Biochemist: The target is the head decoration protein from Pseudomonadota: MPNVITESRRTAEFLISEANGHRSREEVTVTGGAYTPGTVLGRVTTSGKHTIHDPTAEDGSETAVAVLHAVVDASDGDRRATIIARDAEVNGLALSWFDGATDPQKAAGVADLAAVGIIVR

The starting nanobody, numbered sequentially, is: DVQLVESGGGLVQAGGSLRVSCAASGRTDSIHTMGWFRQAPGKEREFVAAILLGYDITYYADSVKGRFTISRDSAKNTVYLQMNSLKPEDTAVYYCAAGKSNGIRRGRFGEQINYWGQGTQVTVSS

Here is the predicted structure of the unmutated complex.
Amino acid sequence: MPNVITESRRTAEFLISEANGHRSREEVTVTGGAYTPGTVLGRVTTSGKHTIHDPTAEDGSETAVAVLHAVVDASDGDRRATIIARDAEVNGLALSWFDGATDPQKAAGVADLAAVGIIVR
Amino acid sequence: DVQLVESGGGLVQAGGSLRVSCAASGRTDSIHTMGWFRQAPGKEREFVAAILLGYDITYYADSVKGRFTISRDSAKNTVYLQMNSLKPEDTAVYYCAAGKSNGIRRGRFGEQINYWGQGTQVTVSS
Repeated sequence: MPNVITESRRTAEFLISEANGHRSREEVTVTGGAYTPGTVLGRVTTSGKHTIHDPTAEDGSETAVAVLHAVVDASDGDRRATIIARDAEVNGLALSWFDGATDPQKAAGVADLAAVGIIVR
Repeated sequence: DVQLVESGGGLVQAGGSLRVSCAASGRTDSIHTMGWFRQAPGKEREFVAAILLGYDITYYADSVKGRFTISRDSAKNTVYLQMNSLKPEDTAVYYCAAGKSNGIRRGRFGEQINYWGQGTQVTVSS
């Protein structure tokens, strides 16, 4: 039986490949919680800040646009963090989705990511 | 599936301290968050503290910040809540909670809970 306390995810554990010269990465402002590497992110339209991709949201974050590169604690204030924003291949088994996301919602998120050049394998 | 068992509740004088524990068992490999909620008679269950397992990132309700500490024992499947400077208004049944989400949304932790314990009574006398 594994322990209740699992090993932490490593930075970029989900990442299979990315574009040369850091073209795949961006530094953004993350808000709204603590998130781990591989978390699928959306962008809040009014603020430009990134938060967990919530397929039921109405603020822009209902569209998946990125994957979080490293752990970030934005639960008590916004934080700068690195995201994978384009031109990358990622391991689908290492992605973290919104709690309770259905298979169709995950599939829609995968399609969203493909639209920005992030291919889920 | 996952079973959560609280222990350590009891009666304590105002200003005192108490530590409650939550032992998790079963299929715990999918559990990424744990925390504590409490419910006083006639009130809604309210968030107390949470921990993101593996990273030991912690969160607290404003009413307990600086007085309560959530922690885990990496050698055991156990999470603790150390409650210091206790007040009569801390009197409640304390529930252990666990979630599968690999993150904690601010103000929304209750929506992320998949498993609840049976609760342990904490009573703070004036």

Structural biologist: All structures and binding effects here are computed predictions, not laboratory measurements.

Biochemist: How does the first trial fare, with the binder substitutions D29→P in CDR1 and L52→S in CDR2?

Structural biologist: It scores far below the start, which remains the current lead. D29 only grazes target T6, and L52 target A34 and T36, yet the variant cannot be placed reliably. Either substitution might disturb its loop's shape.

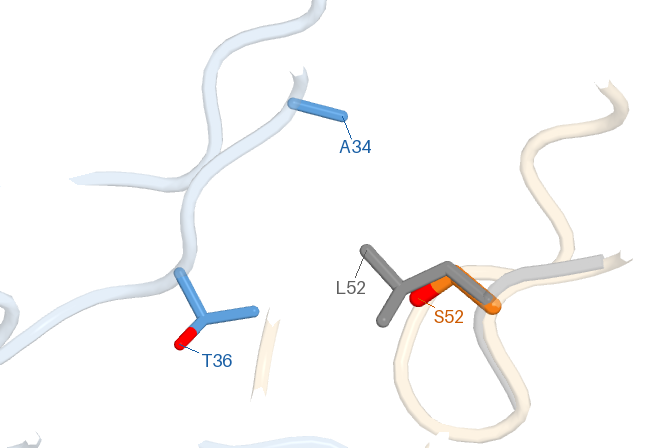
L52→S near target A34 and T36, overlaid on the earlier pose, with the old side chain gray, the new orange and target residues blue. Dashes in these pictures mark polar contacts in a single prediction; the text follows the consensus of the predictions, so the two can differ.

Biochemist: What about K100→H and N102→E in CDR3?

Structural biologist: That pair scores above the start and becomes the current lead. E102 keeps hydrogen bonds to target T36 and S96, and its negative charge adds a salt bridge with R9. H100 just brushes target D99. The bridge plausibly helps, though neither substitution is tested alone. Binder K65 also pairs with target D76.

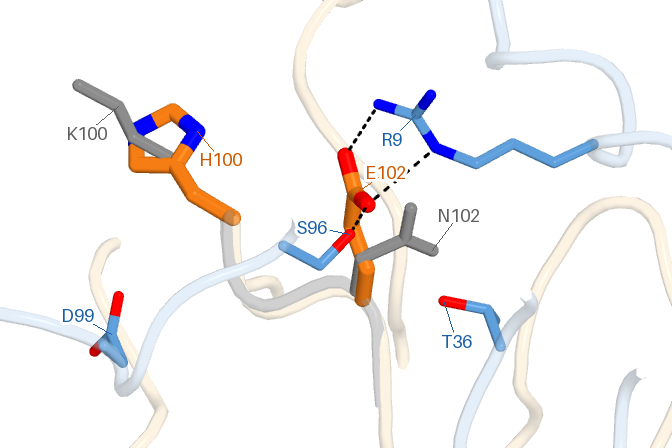
N102→E and K100→H with target R9, T36, S96 and D99.

Biochemist: And G26→Y in CDR1 with R105→H in CDR3?

Structural biologist: They score about level with the current lead, so neither is kept. Y26 reaches target N3, while H105 retains target I52 but loses arginine's F98 packing and D54 salt bridge. Gains and losses may cancel.

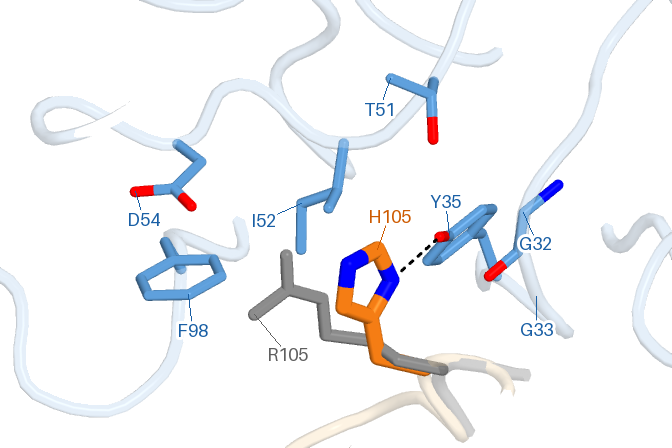
R105→H near target I52, D54 and F98.

Biochemist: What does G103→E do in CDR3?

Structural biologist: It scores about the same and is dropped. Glutamate lies against target Y35 and I52, but binder R105 loses its I52 contact and D54 bridge, perhaps offsetting that gain.

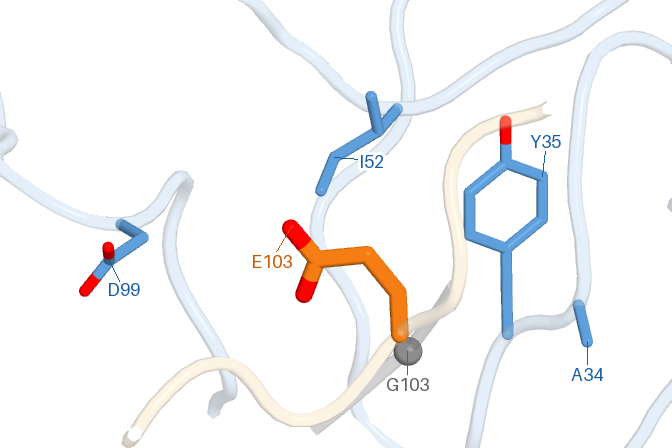
G103→E beside target Y35 and I52.

Biochemist: How about I31→V in CDR1 with S101→A in CDR3?

Structural biologist: This trial scores above the current lead, and both carry forward. V31 gains a backbone hydrogen bond to target T6, while A101 rests against target D99 as serine did, suggesting the hydroxyl is dispensable. Their contributions can't be separated.

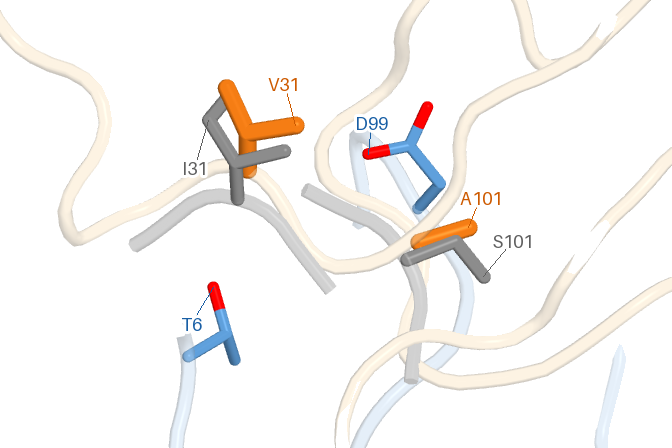
S101→A and I31→V with target D99 and T6.

Biochemist: And I104→F with R106→Y, both in CDR3?

Structural biologist: Together they score far below the current lead. Their backbone hydrogen bonds to target A34 and G32 survive, but Y106 lacks arginine's hydrogen bond to target T31 and contact with S75. Binder K65 also loses its salt bridge. The rings may fit these target loops poorly.

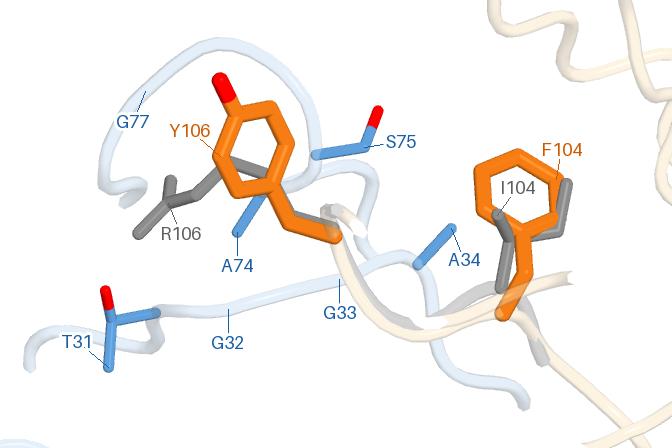
R106→Y and I104→F near target T31, G32, A34 and S75.

Biochemist: What happens with V31→T and R106→P?

Structural biologist: The result scores below the current lead. Binder position 31 loses its bond to target T6. P106 still touches target S75 but no longer bonds to T31 or G32, as might be expected of a residue with no hydrogen bond donor.

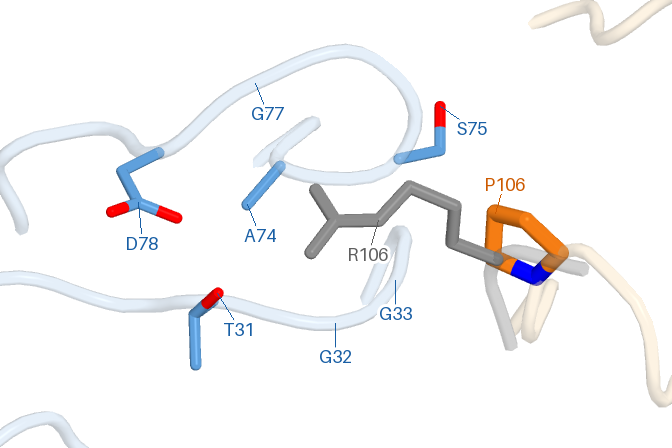
R106→P near target T31, G32 and S75.

Biochemist: Suppose R106→P comes with E102→N instead?

Structural biologist: That also scores below the current lead. Proline loses the same bonds, and neutral N102 gives up the salt bridge to target R9. Both losses could matter, despite new CDR1 contacts with target I5 and T6.

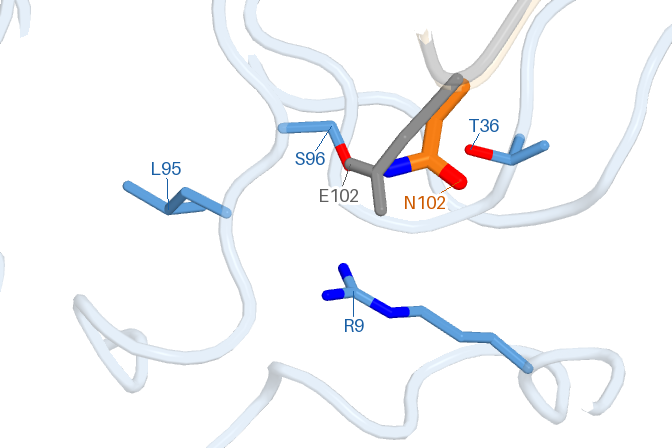
E102→N with target R9, T36 and S96.

Biochemist: What about T28→S in CDR1 and Y55→V in CDR2?

Structural biologist: They score far below the current lead, with no dependable placement on the target. T28 makes only glancing contact, whereas Y55 nestles among target S8, R9, T36, P37 and V71 and hydrogen bonds to R9's backbone. Losing that ring is the likelier cause, though this trial doesn't isolate it.

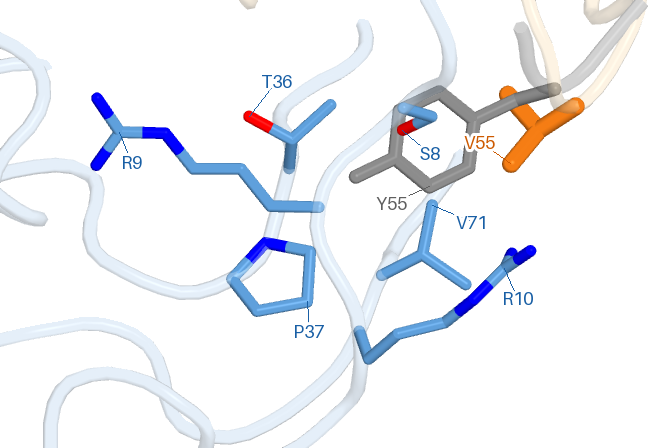
Y55→V among target S8, R9, T36, P37 and V71.

Biochemist: And Y59→L in CDR2?

Structural biologist: It scores roughly even with the current lead, which keeps Y59. Either side chain leans on target S75, so an aromatic ring seems unnecessary here.

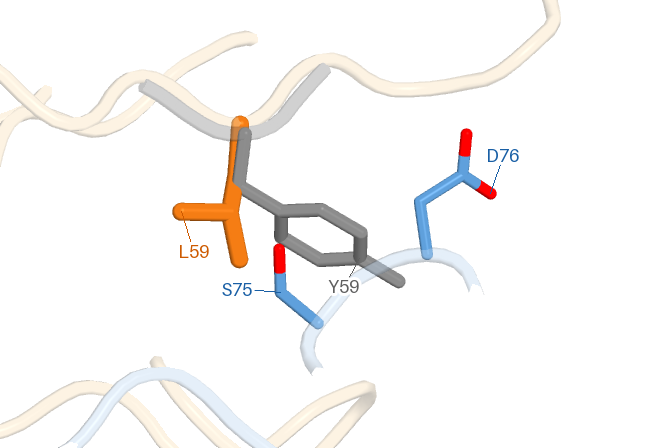
Y59→L beside target S75 and D76.

Biochemist: How do I104→L and R106→E fare?

Structural biologist: They score below the current lead. Backbone pairing with target A34 and G32 persists, but the bond to target T31 goes, as do CDR1's contacts with T6. Glutamate may also sit poorly near the target's acidic D76 and D78.

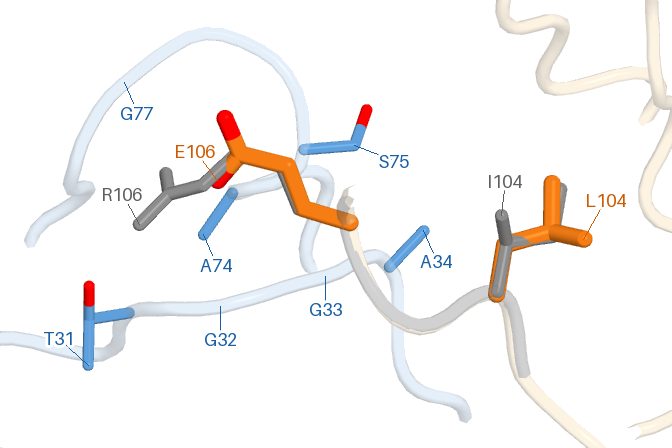
R106→E and I104→L near target T31, G32, A34 and S75.

Biochemist: What does G103→Y do?

Structural biologist: It scores above the current lead and replaces it. Glycine hardly reaches target A34, whereas tyrosine spreads across Y35, I52, F98 and D99 and hydrogen bonds to D99's backbone. Binder R105 gives up touching F98. Since glutamate brought no gain here, this largely hydrophobic patch seems to prefer a ring.

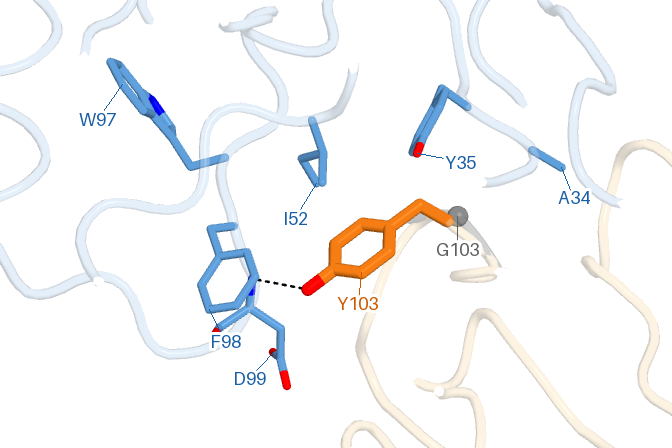
G103→Y with target Y35, I52, F98 and D99.

Biochemist: And Y59→G with Y103→F?

Structural biologist: This pair scores far below the current lead. F103 preserves the packing but, lacking a hydroxyl, loses the bond to target D99. G59 loses contact with target S75 and may loosen the binder's backbone. Either could be responsible.

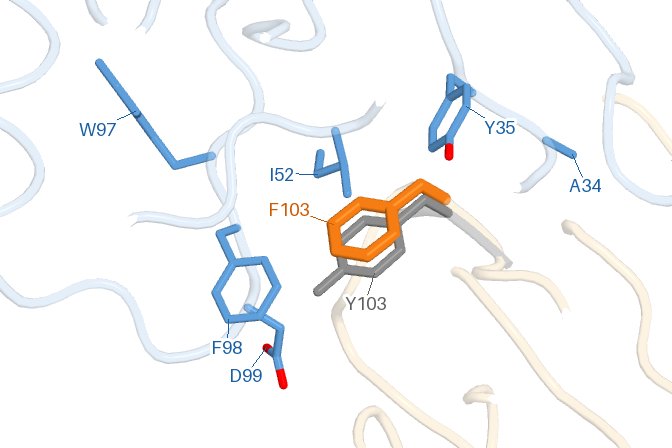
Y103→F with target Y35, I52, F98 and D99.

Biochemist: What about A101→R?

Structural biologist: It scores far below the current lead. Arginine keeps alanine's contact with target D99 and adds a salt bridge, so the contacts don't explain the drop. Perhaps its bulk strains a site that accommodates serine and alanine.

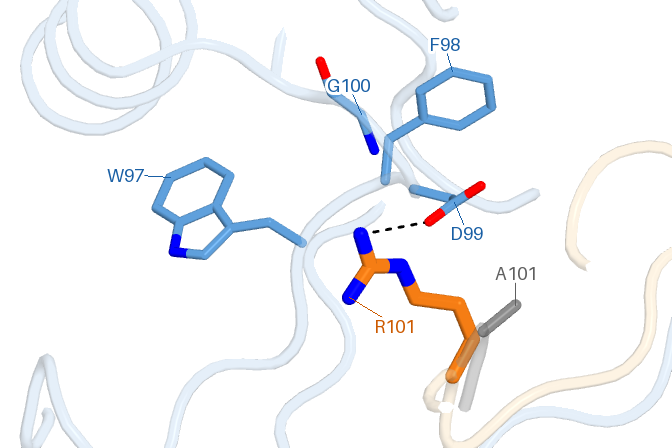
A101→R near target F98 and D99.

Biochemist: And Y55→D?

Structural biologist: That scores far below the current lead. Of tyrosine's contacts, aspartate keeps only target V71, losing the broader packing and the bond to R9's backbone. As a lone substitution, it shows that predicted binding depends heavily on Y55.

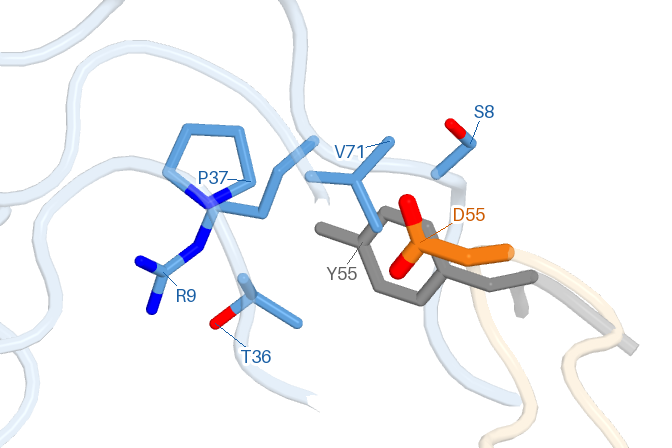
Y55→D among target S8, R9, T36, P37 and V71.

Biochemist: Which design comes out best overall?

Structural biologist: The one carrying I31→V, K100→H, S101→A, N102→E and G103→Y. It scores far above the start, with a confidently predicted interface: DVQLVESGGGLVQAGGSLRVSCAASGRTDSVHTMGWFRQAPGKEREFVAAILLGYDITYYADSVKGRFTISRDSAKNTVYLQMNSLKPEDTAVYYCAAGHAEYIRRGRFGEQINYWGQGTQVTVSS

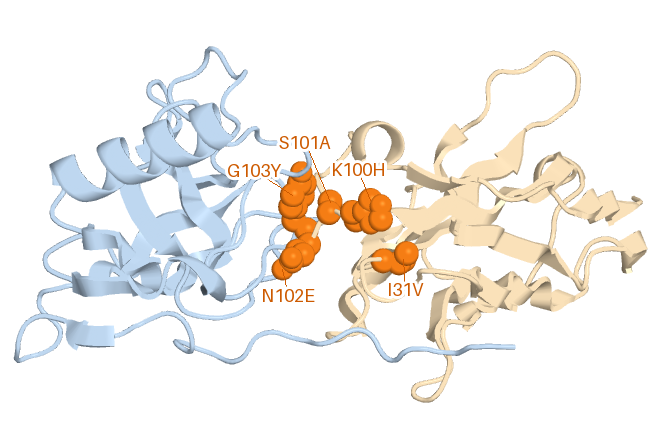
The final complex, with the target pale blue, the binder pale orange and side chains that differ from the start as orange spheres.

Biochemist: So what does this target want from a binder?

Structural biologist: The predictions favor tyrosines at binder positions 55 and 103, each combining broad packing with a hydrogen bond to the target's backbone. Y55 sits by target R9, P37 and V71, and Y103 covers target Y35, I52 and F98.

In CDR3, they favor a small residue at 101, glutamate at 102 facing target R9, and arginine at 106 reaching target T31, with the backbones of 104 and 106 pairing with target A34 and G32. Binder R105 and K65 complement target D54 and D76, and either tyrosine or leucine serves at binder position 59.

They disfavor shrinking Y55 or putting arginine at 101, even for a salt bridge. Replacing R106, putting glycine at 59 and combining D29→P with L52→S also look risky, although that evidence comes only from paired substitutions.